# Nanobody variants against a DUF5678 domain-containing protein

An aspartate on a short strand, wrapped by the nanobody's CDR3 loop, marks the binding site on this DUF5678 domain-containing protein from Paenibacillaceae. All structures and outcomes here are computational predictions, untested by experiment.

Target sequence: MSDLRWNEVQERFPNEWVVFEATKAYSKEGQRYIEEMTVIDVFEDSSKALKRYSELHQQAPHREYCFFHTSRPEVVARERYMGIRGPR

Starting nanobody: QVQLVESGGGLVQAGGSLRLSCAASGFTVSSYKMAWFRRAPGKEREFVAAIRTGGSFTYYTDSVKGRFTISRDHAKNTVSLQMNSLRPEDTAVYYCARHDEEGGLFFPEYYKYWGQGTRVTVSA

Modelled complex:
């Protein structure tokens, strides 16, 4: 799938847990800001999204896989907790 | 016994349209996520479109977004794929599938029940 910004992901996949790879991101003051991402899959249940994330991470730990629920207004997280993001 | 039967495939010139239909028996289509996949000659099955249970949320692979529309009809218990602005690269066997695994939507291993497929050929 093409690289998307978070607002485009939210529009395409409303009310979903989205597993993605960050393709453009930066760090500032201990926070990770993800500007662009490639969607891998979507899930209604966070535990299923976590399972998929864990499989991807185990296979390629150097690649920046994440998952967030599309109810979140932005994809920003503390670097030590990157990966799991639920509704606010 | 869950059954899915696709129809509506055929030969069409590039730029043309086709409407595929998937008749379901043994279950109610609105109670399950339903998807269309396709297999082009010499390739693996790839995701085309899905429709979620409740509401009308739909998902499309990038190459068909804006050209294809997935929908369902409660009264006829069918899922349809309206295909417009067809291209030669849309040539494939199209499969209807029912999602009833815990996984995501975009990979065929998450689908247990499949139709036999309907062939679509798009000529230049």

Numbering is sequential along each chain and follows no antibody scheme. The aspartate is target D41, in the strand from V39 to F43, and it meets binder L105, F106 and F107. CDR2 lies against the target loop from F13 to E16, while CDR1 reaches target E44. Each candidate is made from and compared with the template, the best design so far, which is initially the starting nanobody. All changes are in the binder.

(1) K33T removes a CDR1 lysine that forms a salt bridge with target E44, and F57L replaces a CDR2 ring resting on target P14. Predicted affinity decreases sharply. No reliable pose emerges, and the loss could reflect the missing charge, the missing ring or both.

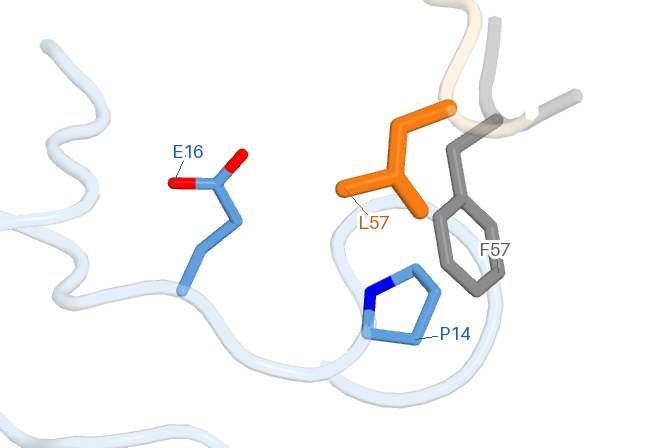
F57L is shown near target P14 and E16, with the old side chain gray, the new one orange and target residues blue. In every panel, a dashed line is a polar contact in that particular model; some don't hold up in repeat predictions, and the text doesn't count them.

(2) G104Y and F106Y alter CDR3, where G104 grazes target D41, V42 and F43, and F106 nestles among target M1, F13, I40, D41 and V42. The candidate badly underperforms in silico and cannot be placed with confidence. A bulky ring beside the strand and a hydroxyl in a largely nonpolar patch are both plausible causes.

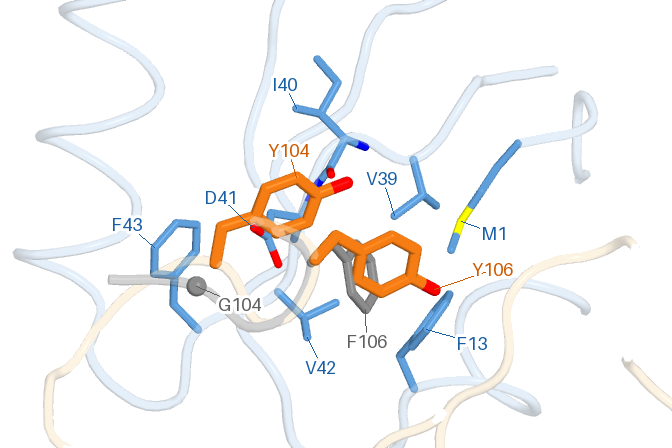
G104Y and F106Y are laid onto the template's pose, with target M1, F13 and V39 to F43.

(3) H99R puts arginine at a CDR3 position that has no steady contact with the target. Computed binding is essentially unchanged, and the template stays. R99 forms a salt bridge with target E44, which may add little because binder K33 already pairs with that carboxylate.

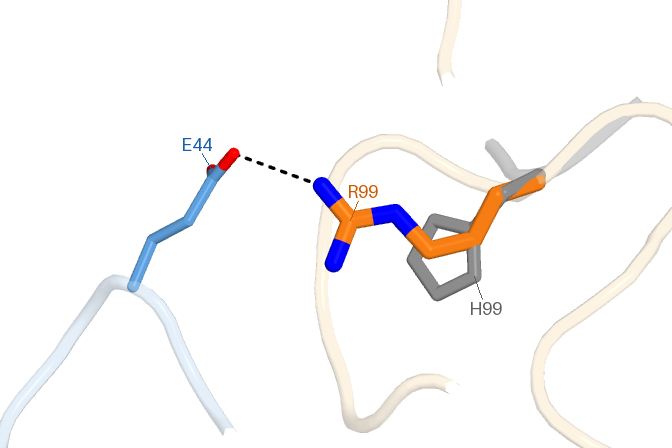
H99R is shown with target E44.

(4) R52S is combined with F106Y in the nonpolar patch. Binder R52, in CDR2, forms a salt bridge with target E16 and a hydrogen bond to the backbone of target N15. The pair is predicted to be very harmful, leaving no dependable pose. Serine lacks arginine's reach and charge, but its effect cannot be separated from the tyrosine's.

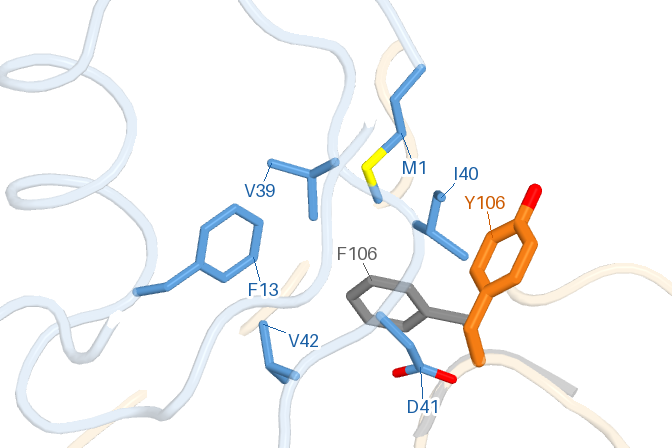
F106Y is laid onto the template's pose among target M1, F13 and V39 to V42.

(5) K33T removes the salt bridge to target E44, while T53R adds a charge at a CDR2 position with no consistent target contact. Predicted affinity decreases. The pose is too uncertain to show whether the arginine takes over any of the lysine's role.

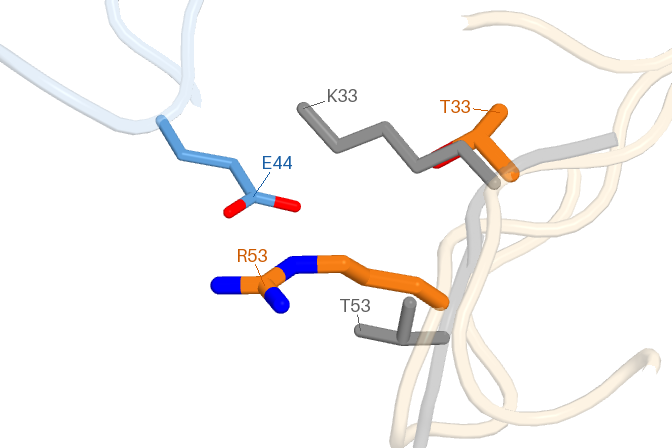
K33T and T53R are shown with target E44.

(6) E102D shortens a CDR3 side chain that leans on target K48, and G103F adds a ring where glycine skims target F43. Computed binding goes down steeply, with no well-defined complex. The ring may crowd the loop, although the shorter acid could also contribute.

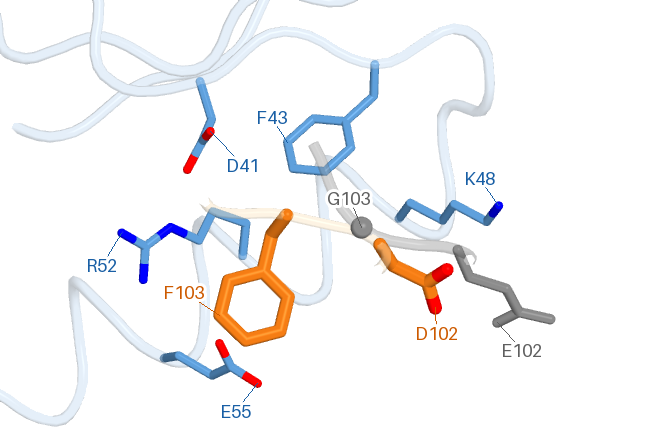
E102D and G103F are shown with target D41, F43, K48, R52 and E55.

(7) G104N alone gives a small polar side chain to the glycine beside target D41, V42 and F43. This candidate underperforms by a wide margin in silico. No trustworthy pose is available, but the loop probably runs too close to the strand to accommodate asparagine.

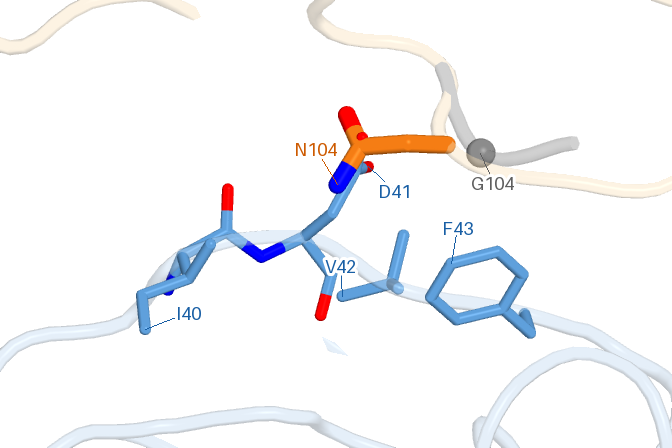
G104N is laid onto the template's pose beside target I40 to F43.

(8) G103L places a branched, nonpolar side chain where glycine lightly touches target F43. The change is predicted to be harmful, and the binder's placement becomes uncertain. Leucine can pack well against phenylalanine, so the result suggests that small size or backbone freedom matters more here.

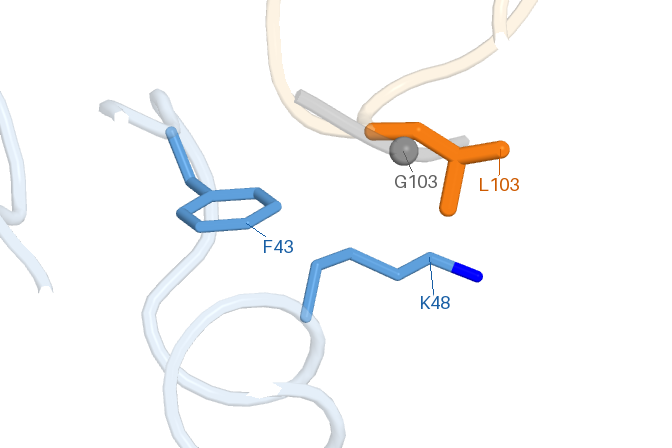
G103L is shown near target F43 and K48.

(9) K33T on its own removes the lysine paired with target E44. Predicted affinity decreases greatly, and no credible pose remains. This template apparently needs a positive charge near that glutamate. The milder loss in candidate 5 suggests that T53R partly compensates.

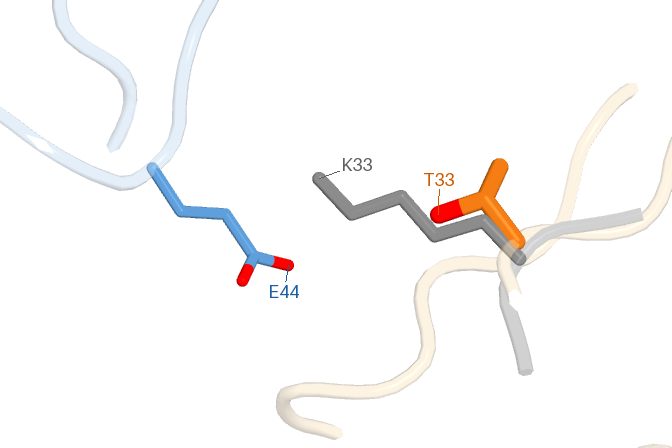
K33T is shown beside target E44.

(10) F106K substitutes a flexible, charged chain for the ring lying against target M1, F13 and I40 to V42. Computed binding goes far down, without a reliable pose. Although target D41 is nearby, any attraction is probably outweighed by lost ring packing and the cost of placing a charge among nonpolar groups.

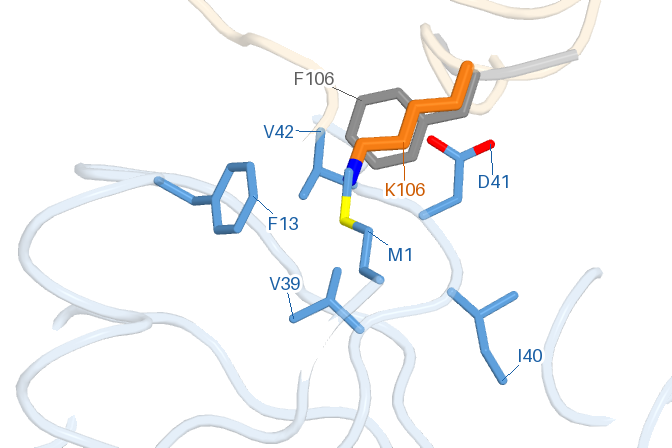
F106K is laid onto the template's pose among target M1, F13 and V39 to V42.

(11) F106I exchanges the same ring for a smaller, branched hydrocarbon. It is predicted to be strongly harmful, and the complex is poorly defined. Hydrophobicity alone seems insufficient for this patch, which may require phenylalanine's length and flat face.

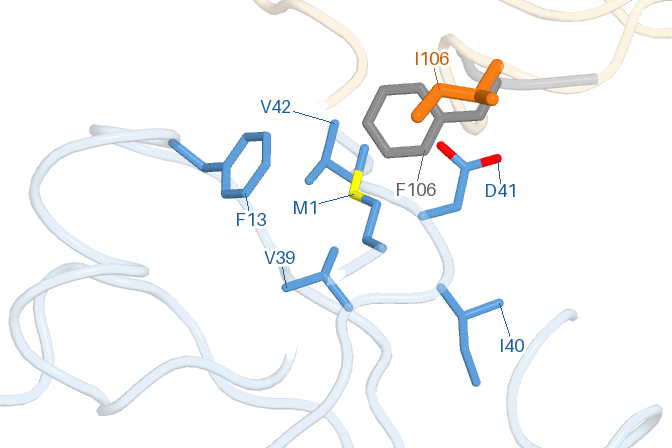
F106I is overlaid on the template's pose with target M1, F13 and V39 to V42.

(12) E102G strips away the CDR3 side chain that rests against target K48. Predicted affinity increases greatly, and this candidate becomes the template. G102 makes light contact with target F43, E44, D45 and K48. Glycine probably lets the backbone settle closer, while also removing a negative charge from the vicinity of target E44 and D45.

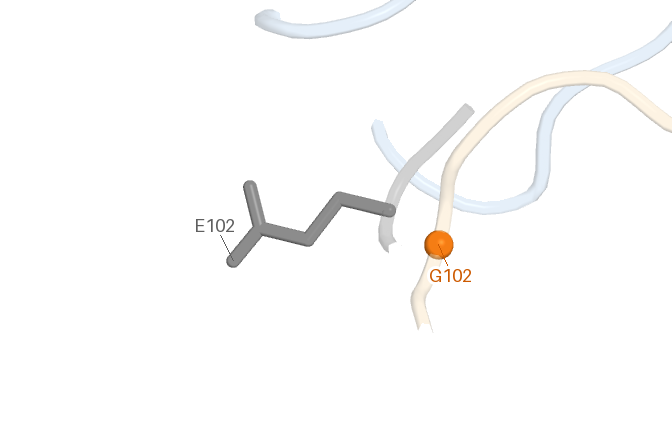
E102G is shown with the old binder laid onto the new pose and no target residue close enough to draw.

(13) K33T and T53K together move a lysine from CDR1, where it pairs with target E44, to a CDR2 position lacking steady contact. The candidate outperforms the template in silico, and both changes carry forward. T33 has no lasting target contact and K53 only brushes target E44, but binder R52 now forms a salt bridge with that glutamate, and binder Y59 meets target R12. The acid thus keeps a partner, which may explain why K33 is dispensable here. Neither change can be credited alone.

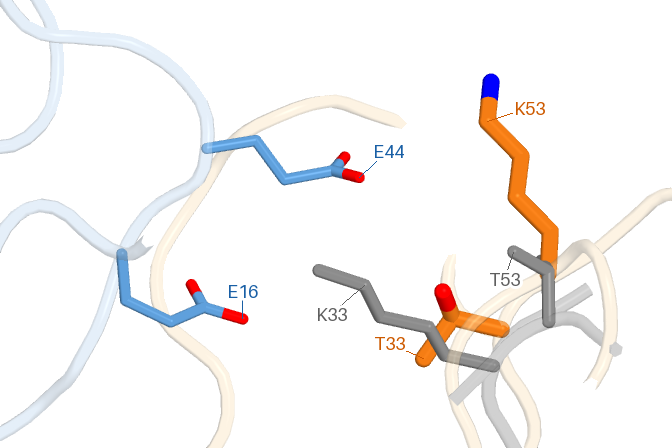
K33T and T53K are shown with target E16 and E44.

(14) G104A adds just a methyl group to the glycine bordering target D41, V42 and F43. Computed binding goes down sharply. A104 presses against target D41 and F43, and binder F57 gains contact with target N15, so the added contacts do not explain the loss. Together with the asparagine and tyrosine variants, the result suggests a spacing or backbone shape that suits only glycine.

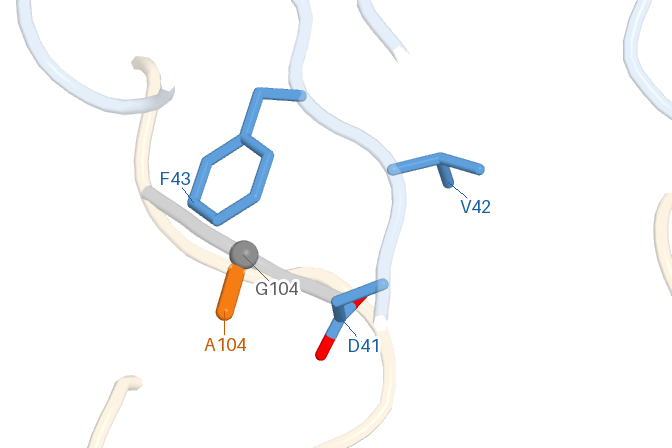
G104A is shown against target D41, V42 and F43.

(15) F106I is made in the current template, where the ring contacts target F13 and I40 to V42. Predicted affinity decreases steeply, and again there is no convincing pose. The gains elsewhere evidently cannot offset what appears to be a poor fit for isoleucine.

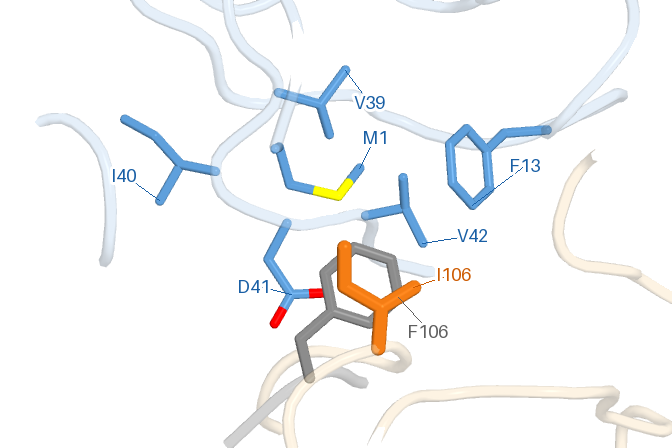
F106I is shown with target M1, F13 and V39 to V42.

(16) K53S removes the lysine at the fringe of target E44, and F106L replaces the ring on target F13 and I40 to V42. The combination underperforms in silico. S53 makes no steady contact. L106 retains target F13 and D41, including the backbone hydrogen bond to D41, but loses target I40 and V42. CDR2 contacts also shift, with binder F57 gaining target N15 and binder Y59 trading target R12 for P14. Thinner packing on the strand is a likely contributor.

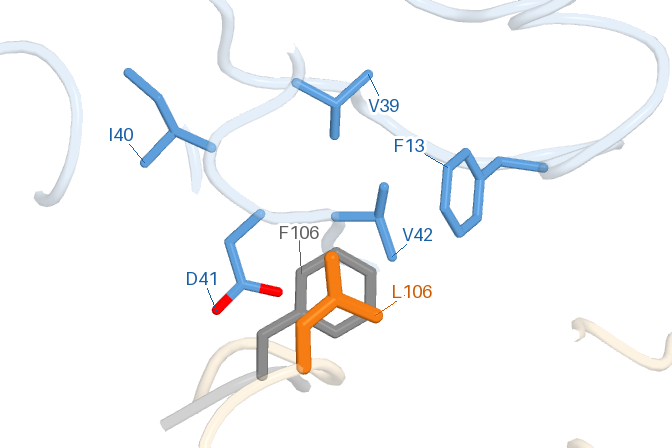
F106L is shown with target F13 and V39 to V42.

(17) F106L alone replaces that ring while binder K53 stays. The change is predicted to be very harmful. Leucine again misses target I40 and V42, CDR2 shifts similarly, and binder framework residue D62 loses its hydrogen bonding to target S2. Leucine therefore seems unable to fill the patch. The contacts do not clearly explain why candidate 16 suffers less, but the comparison cautions against treating K53 as essential.

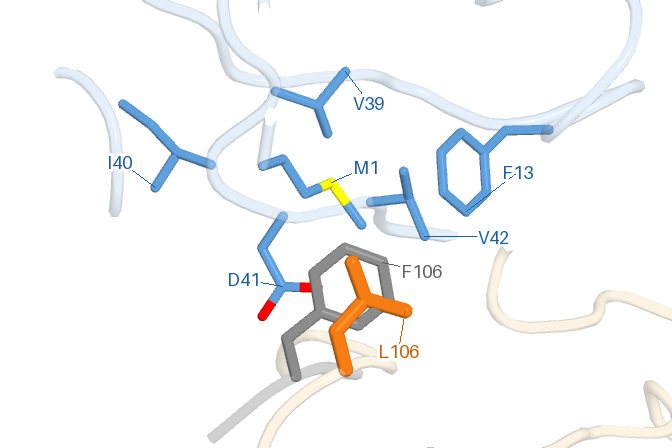
F106L is shown with target M1, F13 and V39 to V42.

(18) H99R replaces the CDR3 histidine, still without a steady target contact, in a template now carrying T33, K53 and G102. Computed binding goes up, and the candidate becomes the template. R99 forms salt bridges with target E16 and E44 and a hydrogen bond to the backbone of target V42. Binder K53 takes over from binder R52 in pairing with target E44, and the backbone of binder E101 gains a hydrogen bond to target K48. The contrast with candidate 3 suggests that arginine becomes useful once K33 is gone, once G102 lets the loop adjust, or both.

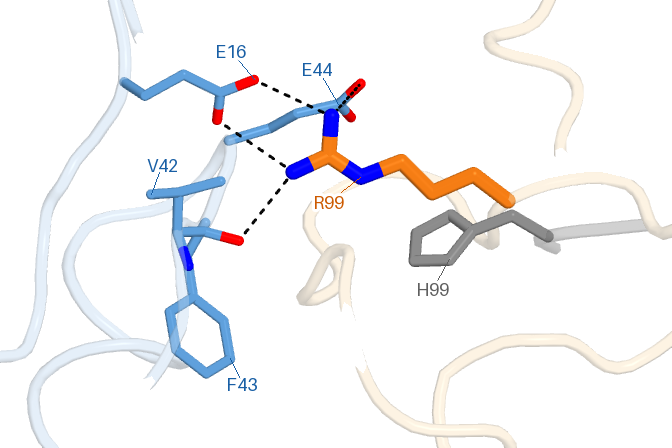
H99R is shown with target E16, V42, F43 and E44.

(19) F107H and Y110R replace CDR3 aromatic residues that lie against target D41 and F43, respectively. Predicted affinity decreases greatly. H107 keeps contact with target D41 and adds a hydrogen bond to the backbone of target I40. R110 forms a salt bridge with target E55, but gives up the packing on target F43 and sits near the positive charge of target R52. Repulsion and lost aromatic packing may outweigh the new polar contacts, though neither change is tested alone.

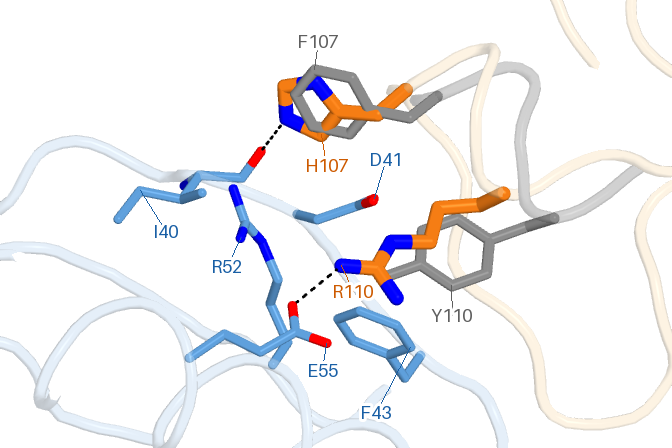
F107H and Y110R are shown with target I40, D41, F43, R52 and E55.

The best design overall is candidate 18, which carries K33T, T53K, H99R and E102G and far outperforms the starting nanobody in silico. Its interface is predicted with confidence.

Final nanobody: QVQLVESGGGLVQAGGSLRLSCAASGFTVSSYTMAWFRRAPGKEREFVAAIRKGGSFTYYTDSVKGRFTISRDHAKNTVSLQMNSLRPEDTAVYYCARRDEGGGLFFPEYYKYWGQGTRVTVSA

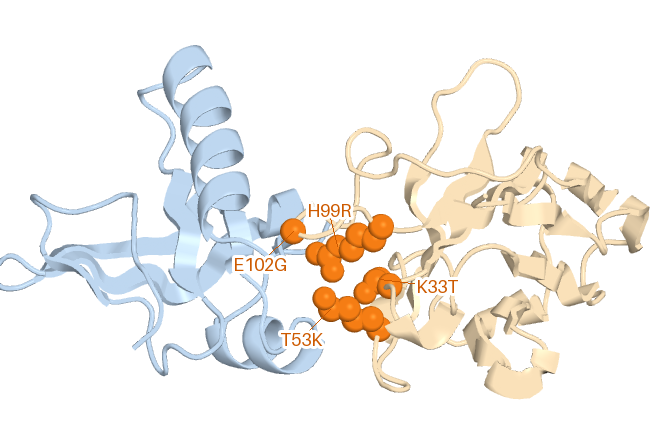
The whole final complex is shown with the target pale blue, the binder pale orange and the side chains that differ from the start as orange spheres.

The predictions favor a binder whose CDR3 backbone lies close along the target strand and the loop after it. In the final model, the backbones of binder G102, G103, L105 and F106 form hydrogen bonds along target D41 to D45. Glycine is preferred at binder positions 102 to 104, and at 104 even alanine is costly. Position 106 favors phenylalanine against target F13 and the strand, where leucine, isoleucine and lysine all lower predicted affinity. Tyrosine there also fares poorly, though it appears only alongside other changes. Keeping the aromatic binder residues F107 and Y110 is favored on the evidence of their joint replacement.

Around this core, the predictions favor long, positive side chains facing target E16 and E44, supplied by binder R52, K53 and R99, with the most direct evidence for R99. Binder F57 and Y59 cover target R12 to P14, although their individual contributions are untested. Placement appears to matter more than total charge, since the same arginine is neutral in one template and helpful in another. The models argue against leaving target E44 without a positive partner, adding bulk to the glycine stretch, giving up the ring at binder position 106 and, more tentatively, bringing a positive charge close to target R52.